# Editing an antibody against a bacterial anti-sigma factor antagonist

The surface this antibody covers is a patch of helices and adjoining loops on a bacterial anti-sigma factor antagonist. It combines hydrophobic side chains with serines, a tyrosine, an arginine and glutamates. The binder is an Fv, a pair of heavy and light variable domains. All structures and outcomes here are computed, and none has been tested by experiment.

Target sequence: MEIVTKKEKGAVVVLLNGKLDAGSSPELEKEIDKIAAEGEKHLILDLAQLSYISSAGLRVILAGSKKLKNKQGSLYVSALGSMVREVFEVSGFSSIIPIFPSSDEALKKIG

Starting design: VH: DVQLKQSGPGLVQPSQSLSITCTVSGFSLTDYQVHWVRQSPGKGLEWLGVIAGNGKTRYNAAFISRLTISKDNSKSQVFFKMNSLQANDTGIYYCGRGDLFFTIDYWGQGTSVTVSS VL: DIQMTQTTSSLSASLGDRVTISCRASQDIGKEVNWYQQKPDGTVKLLIYYASKLASGVPSRFSGSGSGTDYSLTISNLEQEDIATYFCQQGDEFPWTFGGGTKLEIK

Predicted starting complex, target first:
Amino acid sequence: MEIVTKKEKGAVVVLLNGKLDAGSSPELEKEIDKIAAEGEKHLILDLAQLSYISSAGLRVILAGSKKLKNKQGSLYVSALGSMVREVFEVSGFSSIIPIFPSSDEALKKIG
Amino acid sequence: DVQLKQSGPGLVQPSQSLSITCTVSGFSLTDYQVHWVRQSPGKGLEWLGVIAGNGKTRYNAAFISRLTISKDNSKSQVFFKMNSLQANDTGIYYCGRGDLFFTIDYWGQGTSVTVSS
Amino acid sequence: DIQMTQTTSSLSASLGDRVTISCRASQDIGKEVNWYQQKPDGTVKLLIYYASKLASGVPSRFSGSGSGTDYSLTISNLEQEDIATYFCQQGDEFPWTFGGGTKLEIK
């Protein structure tokens, strides 16, 4: 899985390319931890290029969301493809993680 | 107290449909998932599908052509219907509560189903 | 689909014994393993979730461990009420899948 991080005004956008599963989840966890440690409060996970997510992946997103909330920030998710969206909806994550159609829409809401 | 109570037939003839109602108490069907699992002598425990709090469903691909899960939130009831039963569908069918932790934390008592020739 | 393997199908032990039941996944499942107890009357109860977390109301003599592909359930100080079949289950991806079960008898 590839992770591309870019700082925008008011938030950090983290783009994921590939699969978020048990094997790749530690890499995302480390990136979220780094971003939070640098004092960033708003993180957008851009999932436009994510083809697959497992429960292990969802658990890292939930932990990241709680970590940012504890630092008075938030974690947002954007650009869900149909298969990943189905997993979010069936697992109940769509009711607890803010989801936007795109990172641009999420940035407008933060800014 | 969280409870899931199952009703439905014990004996089914081949090619007929199986219908089981899972009546829940102690939680809202809008807040939790309900999963269906069966136990058969030939294949042990098999996950059949789920209905989420928002009504979205997901089915095991092996059963998707003949399985329908639905619910009535106001009656606290989840409905399981499987068509075209054959002898190898004989087993115990369970409903169970699920949440964000990817578990089945409370189980119904099971419905024993025998498909006889 | 992820295959879950419990190589021991039955186990006999004495009261007070410590037993360990193993479960292997066909791929890394990130500790997304649950353990269930099925009593002889067919009732099923969650014991352990997320590989090692104790479910509500479960005695502390039950514990779970493991990571990657290898997981185990340990029952210390066996009691008569522990006569049951124990199943592991992966919750990492649909369809959720179960191990074949380990039937525990007390001699």
């Amino acid at each position: 899985m590839e992770i591309v991080t870019k700082k925008e005004k008011g938030a950090v956008v983290v783009l994921l390319n590939g699969k978020l599963d048990a094997g790749s989840s530690p890499e995302l966890e480390k990136e979220i931890d780094k971003i939070a440690a640098e004092g960033e409060k708003h993180l957008i996970l851009d999932l436009a290029q994510l083809s697959y997510i497992s429960s292990a992946g969802l658990r890292v997103i939930l932990a990241g969301s709680k970590k940012l909330k504890n630092k008075q920030g938030s974690l947002y998710v954007s650009a869900l493809g149909s298969m990943v969206r189905e997993v979010f909806e069936v697992s109940g994550f769509s009711s607890i993680i803010p989801i936007f159609p795109s990172s641009d829409e999420a940035l407008k809401k933060i800014g | 107290d969280v409870q899931l109570k199952q009703s439905g037939p014990g004996l089914v003839q081949p090619s007929q449909s199986l219908s089981i109602t899972c009546t829940v108490s102690g939680f809202s069907l809008t807040d939790y998932q309900v999963h269906w699992v069966r136990q058969s002598p030939g294949k042990g425990l098999e996950w059949l599908g789920v209905i989420a709090g928002n009504g979205k469903t997901r089915y095991n691909a092996a059963f998707i052509s003949r399985l329908t899960i639905s619910k009535d939130n106001s009656k606290s009831q989840v409905f399981f219907k499987m068509n075209s039963l054959q002898a190898n569908d004989t087993g115990i069918y369970y409903c169970g509560r699920g949440d964000l932790f990817f578990t089945i934390d409370y189980w119904g008592q099971g419905t024993s189903v025998t498909v006889s020739s | 689909d992820i295959q879950m393997t419990q190589t021991t199908s039955s186990l006999s032990a004495s009261l007070g014994d410590r037993v360990t039941i193993s479960c292997r996944a066909s791929q890394d499942i990130g500790k997304e393993v649950n353990w269930y107890q099925q009593k002889p009357d067919g009732t099923v109860k969650l014991l352990i979730y997320y590989a090692s977390k104790l479910a509500s109301g479960v005695p502390s003599r039950f514990s779970g461990s493991g990571s990657g592909t290898d997981y185990s359930l340990t029952i210390s100080n066996l009691e008569q009420e522990d006569i049951a079949t124990y199943f592991c289950q992966q919750g990492d991806e649909f369809p959720w899948t179960f191990g074949g079960g380990t039937k525990l008898e007390i001699k």

Residues are numbered sequentially along each chain, without an antibody numbering scheme.

In the starting model, heavy Lys56 and Arg58 form salt bridges with target Glu89 and Glu86, respectively, while heavy Leu100 and Phe102 rest against target Phe93 and its neighbors. Light Glu32 and Tyr50 meet target Arg59, and CDR-L3 hydrogen-bonds to the target stretch from Tyr52 to Ala56. Each step edits the best design so far and is compared with it.

## Step 1: heavy R58Y

Heavy R58Y underperforms the starting design in silico and is dropped. In CDR-H2, arginine forms a salt bridge with target Glu86, whereas tyrosine only lies against it. Light Glu93 also loses its hydrogen bond to target Tyr52. A neutral ring is probably a poor substitute for a complementary charge.

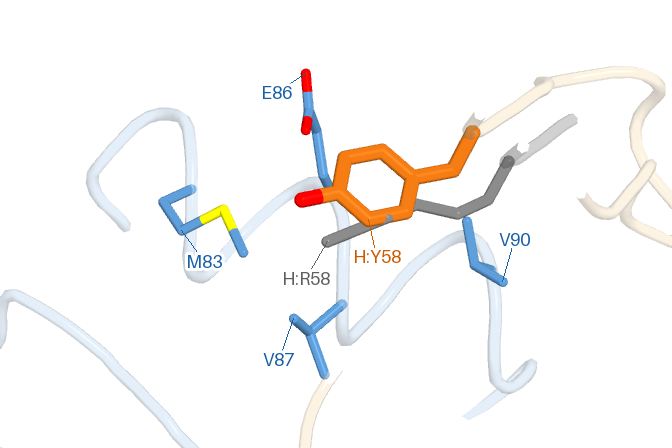
Heavy R58Y beside target Met83, Glu86, Val87 and Val90, with the old side chain gray, the new one orange and target residues blue. In every panel, a dashed line is a polar contact in that particular model; the discussion ignores those that don't recur across predictions.

## Step 2: light E32P

With light E32P, the design underperforms by a wide margin in silico. The CDR-L1 glutamate contacts target Ser55 and forms a salt bridge with target Arg59, but the proline variant cannot be placed reliably. Proline removes the charge and restricts the backbone, and either could be responsible. Glutamate stays.

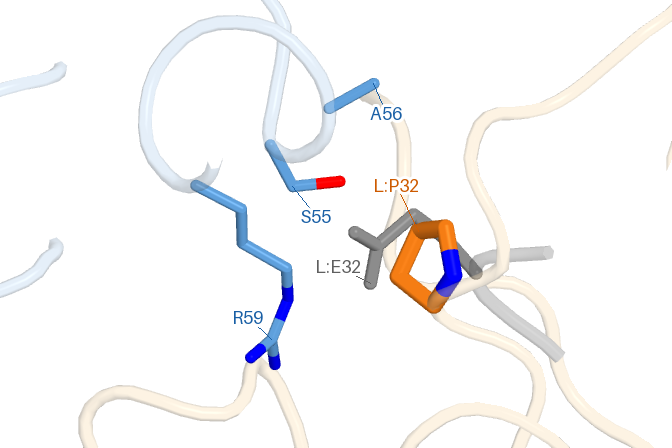
Light E32P with target Ser55, Ala56 and Arg59.

## Step 3: light D92L

Light D92L strongly underperforms in silico and is discarded. In CDR-L3, Asp92 hydrogen-bonds to target Ser54 and to the backbone of target Ser55 and Ala56. Leucine instead leans on target Tyr52 and bonds to it through its own backbone. Despite some new contacts elsewhere, target Arg59 loses its salt bridge with light Glu32 and its contact with light Tyr50. A nonpolar side chain cannot accept hydrogen bonds, which may explain the rearrangement.

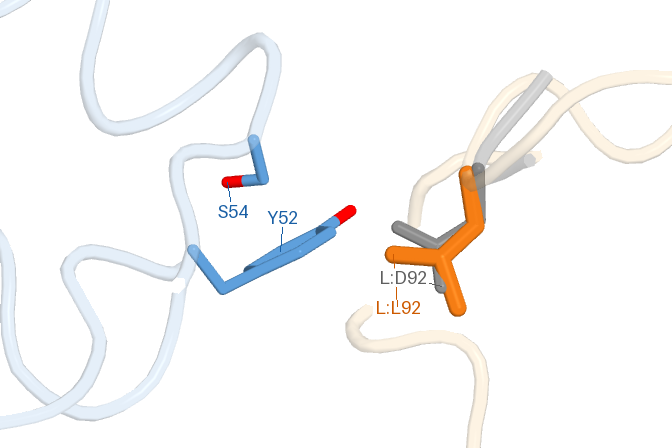
Light D92L near target Tyr52 and Ser54, with the old binder laid onto the new pose.

## Step 4: heavy F102L and light D92T

Together, heavy F102L and light D92T roughly match the starting design in silico, so neither is adopted. The pose shifts. In CDR-H3, Phe102 touches target Ser55, Leu58, Arg59 and Phe93, while leucine sits by target Val90 and Ser91. Light Thr92 exchanges the aspartate's bonds for contact with target Tyr52, and the salt bridge to target Arg59 disappears. New contacts, such as heavy Val50 against target Val90, may offset the losses.

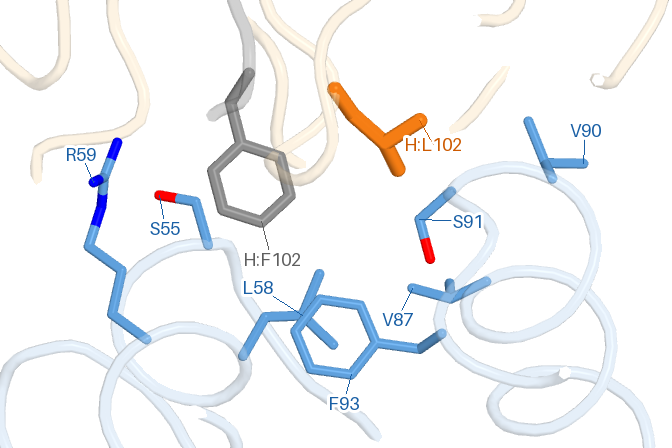
Heavy F102L among target Ser55, Leu58, Arg59, Val90, Ser91 and Phe93.

## Step 5: heavy F102S and light Y50I

The pairing of heavy F102S and light Y50I underperforms severely in silico and is set aside. Heavy Phe102 had offered its ring to target Leu58 and Phe93, and light Tyr50, in CDR-L2, had rested against target Arg59. No dependable binding arrangement emerges for the variant. Lost aromatic packing is a plausible cause, though the two edits cannot be judged separately.

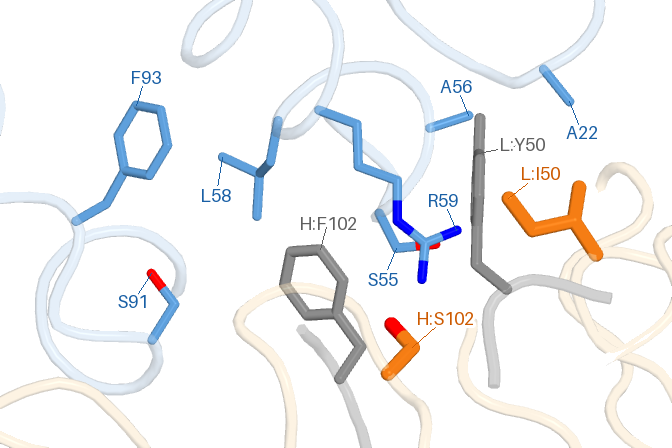
Heavy F102S and light Y50I with target Ser55, Leu58, Arg59 and Phe93.

## Step 6: heavy R58N and light D28W

Combining heavy R58N with light D28W gives a design that greatly underperforms in silico, and both are dropped. Asparagine lacks the charge that pairs with target Glu86. Tryptophan adds bulk in CDR-L1, where aspartate only grazes target Ala22 and Gly23. The variant's position on the target is uncertain, so its contacts cannot show which edit matters more.

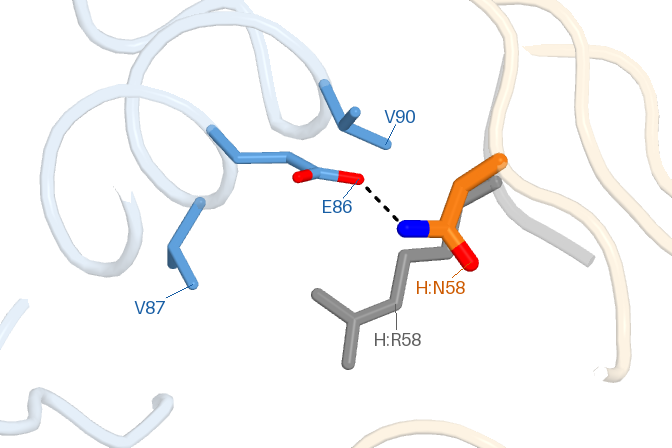
Heavy R58N beside target Glu86, Val87 and Val90.

## Step 7: light I29A and light Y50Q

Light I29A with light Y50Q performs about level with the starting design in silico. Light residue 29 just brushes target Ala22 as either isoleucine or alanine. Light Gln50 keeps the tyrosine's contact with target Arg59 and adds a hydrogen bond to it. An extra bond need not bring a net gain, and the pair is not carried forward.

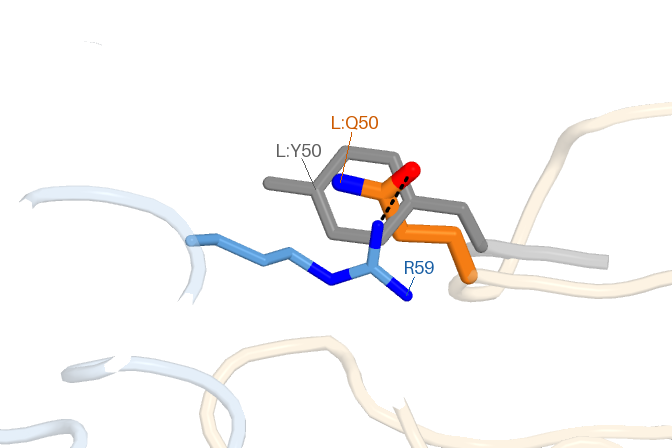
Light Y50Q next to target Arg59.

## Step 8: light D92A

In silico, light D92A underperforms sharply, so aspartate remains. Alanine removes the carboxylate from the residue that bonds to target Ser54, Ser55 and Ala56, and the model no longer settles on a trustworthy pose. Because alanine is small, lost polar bonding is a likelier cause than crowding.

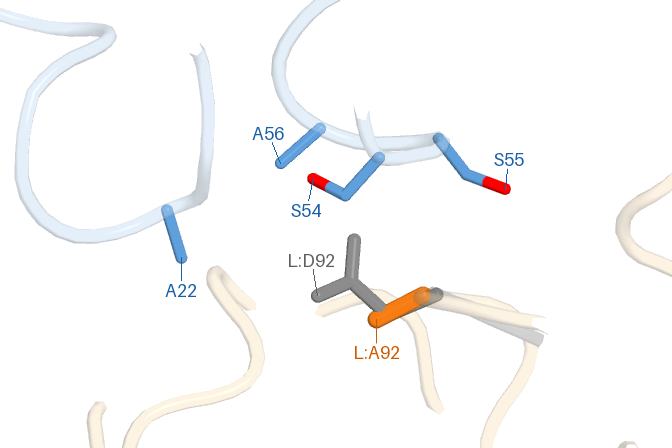
Light D92A laid onto the earlier design's pose, with target Ala22, Ser54, Ser55 and Ala56.

## Step 9: light D92G

Light D92G also underperforms by a large margin in silico and is rejected. Glycine could in principle retain the aspartate's backbone bonds to target Ser55, yet the variant has no reliable placement. This suggests that the backbone needs help from the side chain, although added flexibility may contribute too.

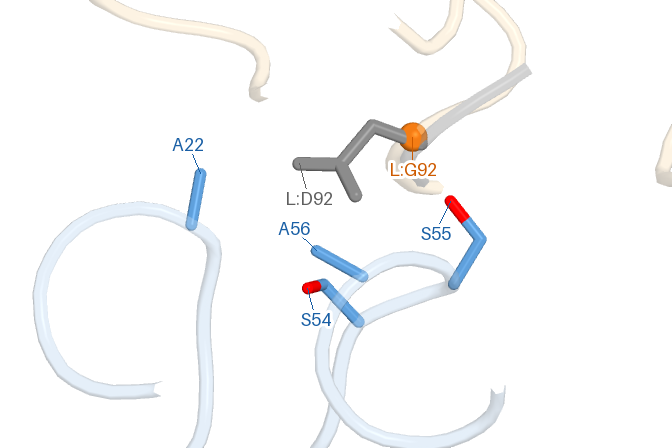
Light D92G with target Ala22, Ser54, Ser55 and Ala56.

## Step 10: heavy T57A and heavy R58S

The design carrying heavy T57A and heavy R58S underperforms in silico and is not kept. Heavy Thr57 has only a marginal contact with target Glu86, and alanine has no consistent one. Heavy Ser58 hydrogen-bonds to that glutamate in place of the salt bridge, while heavy Lys56 loses its bridge to target Glu89. Weaker charge pairing along this acidic helix would fit the other replacements of heavy Arg58.

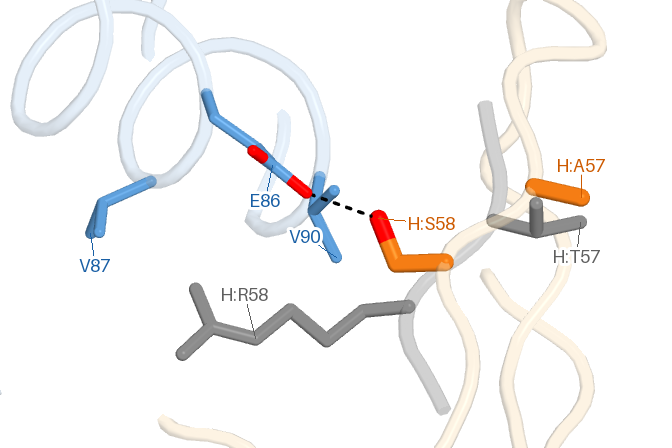
Heavy R58S and T57A near target Glu86, Val87 and Val90.

## Step 11: light G30N

Light G30N underperforms markedly in silico, leaving the starting design in place. This CDR-L1 glycine lies at the fringe of target Ala22 and Ala56, and with asparagine the complex cannot be modeled with confidence. Such faint contacts do not explain so large an effect. Limited space or a loop shape that favors glycine might.

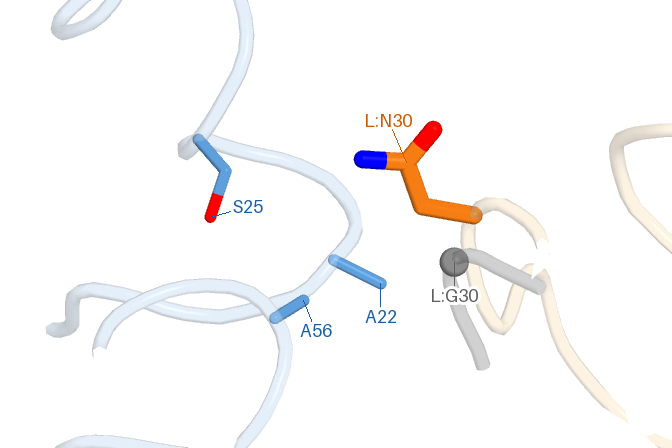
Light G30N with target Ala22, Ser25 and Ala56.

## Step 12: light D92E

Light D92E outperforms the starting design in silico and gives the new best design so far. Glutamate preserves hydrogen bonds to target Ser54, Ser55 and Ala56. It also reaches the backbone of target Ala22 and fits against that residue and target Ser54, although light Glu93 loses its bond to target Tyr52. The extra methylene appears to extend the same acidic chemistry to a neighboring target loop.

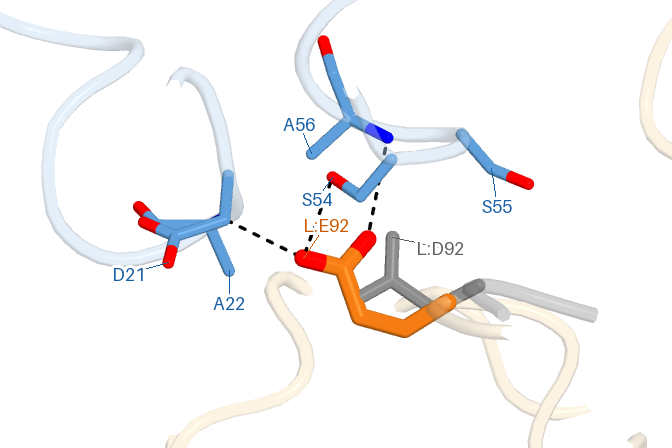
Light D92E among target Asp21, Ala22, Ser54, Ser55 and Ala56.

## Step 13: heavy F101P

Added to the design with light Glu92, heavy F101P underperforms in silico and is dropped. In the best design so far, it is Phe101 of CDR-H3 that covers target Leu58, Arg59, Leu62 and Phe93. Proline touches target Leu58, Ser91 and Phe93 and makes a backbone bond to target Ser55, but no longer reaches target Arg59 or Leu62. Heavy Arg58 also loses its salt bridge. The larger aromatic ring probably fills this mostly hydrophobic patch better.

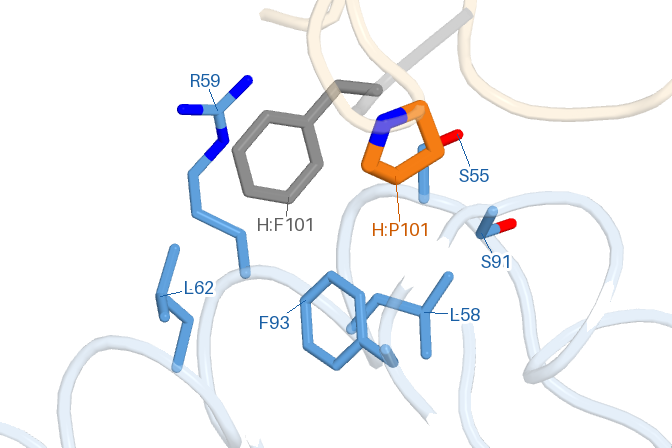
Heavy F101P with target Ser55, Leu58, Arg59, Leu62, Ser91 and Phe93.

## Step 14: light G91N

With light G91N, the antibody outperforms the best design so far in silico, and the edit joins light D92E. Both glycine and asparagine at this CDR-L3 position hydrogen-bond through their backbone to target Ser55, so the contacts do not explain the gain. One possibility is that asparagine steadies the loop by reducing its flexibility.

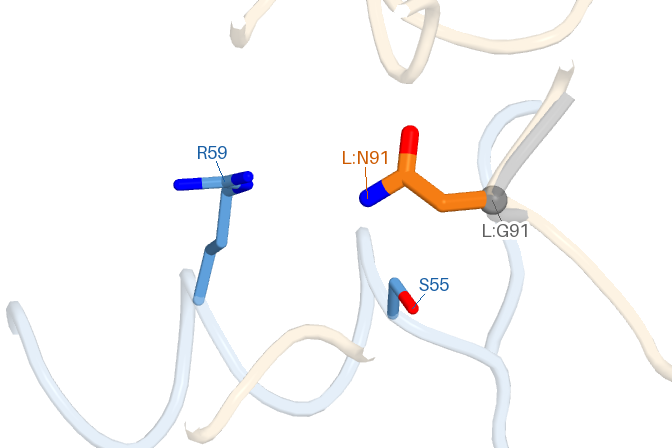
Light G91N beside target Ser55 and Arg59.

## Step 15: light G30T and light F94W

Light G30T and light F94W together underperform in silico, and neither is retained. Threonine makes fuller contact with target Ala22 than glycine does. In CDR-L3, Phe94 by now only skims target Tyr52, whereas tryptophan lies against target Val87 and Val90. Meanwhile, heavy Phe101 loses contact with target Leu58 and Arg59. The added bulk may gain local packing at the expense of CDR-H3, though neither edit is isolated.

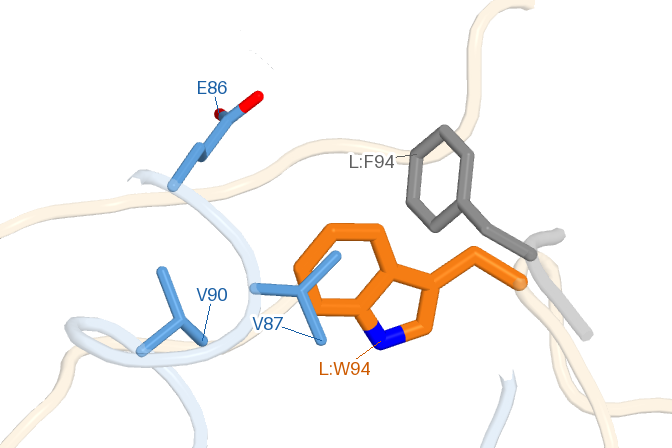
Light F94W near target Glu86, Val87 and Val90.

## Step 16: heavy R58Y

Heavy R58Y, now made alongside light Asn91 and Glu92, again underperforms in silico. Tyrosine contacts target Glu86 and Val90 but forfeits the arginine's salt bridge, and heavy Phe101 comes away from target Leu58, Arg59 and Phe93. The same outcome in two backgrounds strengthens the inference that positive charge matters here. Arginine stays.

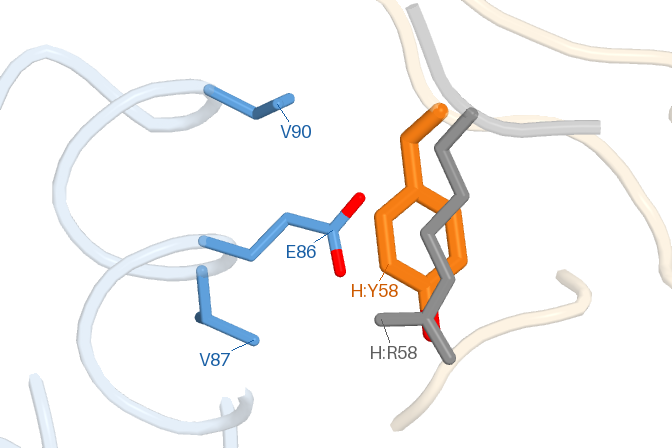
Heavy R58Y with target Glu86, Val87 and Val90.

## Step 17: heavy A52G and light E93M

The combination of heavy A52G and light E93M outperforms the best design so far in silico, and both are kept. In CDR-H2, glycine gives up most of the alanine's contact with target Val90, which heavy Phe102 also leaves. In CDR-L3, methionine rests against target Tyr52 as glutamate did, and light Phe94 gains a backbone hydrogen bond to that tyrosine. Methionine may suit the aromatic ring better, or glycine may let the interface settle, but the gain can only be assigned to the pair.

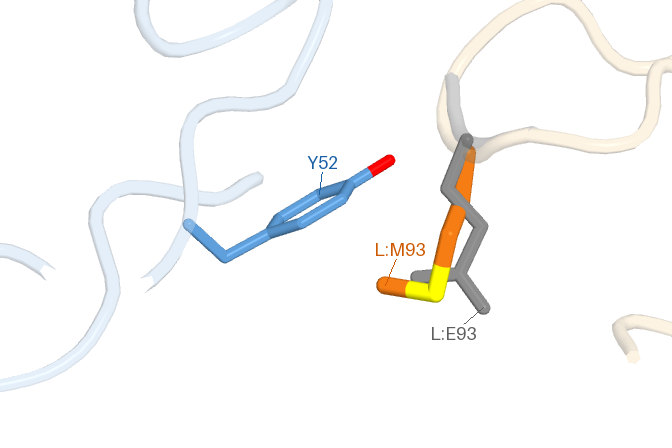
Light E93M next to target Tyr52.

## The final design

The best design overall carries heavy A52G and light G91N, D92E and E93M. It far outperforms the starting design in silico, and its interface is predicted with confidence.

Final design: VH: DVQLKQSGPGLVQPSQSLSITCTVSGFSLTDYQVHWVRQSPGKGLEWLGVIGGNGKTRYNAAFISRLTISKDNSKSQVFFKMNSLQANDTGIYYCGRGDLFFTIDYWGQGTSVTVSS VL: DIQMTQTTSSLSASLGDRVTISCRASQDIGKEVNWYQQKPDGTVKLLIYYASKLASGVPSRFSGSGSGTDYSLTISNLEQEDIATYFCQQNEMFPWTFGGGTKLEIK

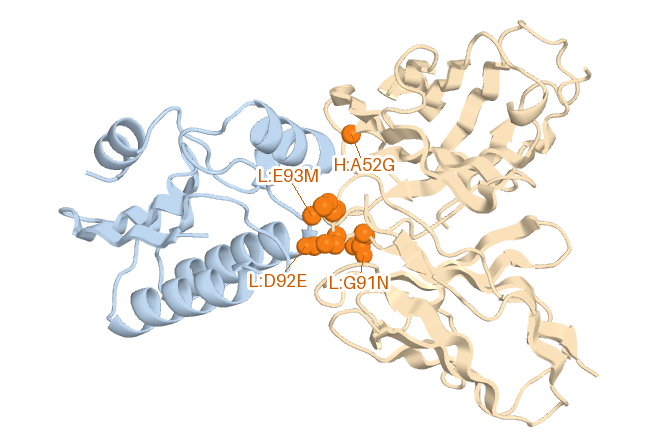
The whole final complex, with the target pale blue, the binder pale orange and side chains that differ from the start as orange spheres.

## What this target wants from a binder

Around target Ser54 to Ala56, the predictions favor an acidic side chain at light 92, preferably glutamate, which also reaches target Ala22. Leucine, alanine and glycine fare much worse, and threonine breaks even in a shifted pose when paired with heavy F102L. Asparagine is favored at light 91, as is methionine at light 93, against target Tyr52, when accompanied by glycine at heavy 52.

The models also favor complementary charges, with light Glu32 facing target Arg59 and heavy Arg58 facing target Glu86. Hydrophobic contact comes largely from heavy Leu100, Phe101 and Phe102, with the ring of heavy Phe101 covering target Leu58, Leu62 and Phe93.

The predictions argue against neutral replacements for heavy Arg58, proline at light 32 or heavy 101, and probably side chains in place of light Gly30. They favor edits that preserve the charge pairs, the CDR-L3 hydrogen bonds and the CDR-H3 packing while adding to them.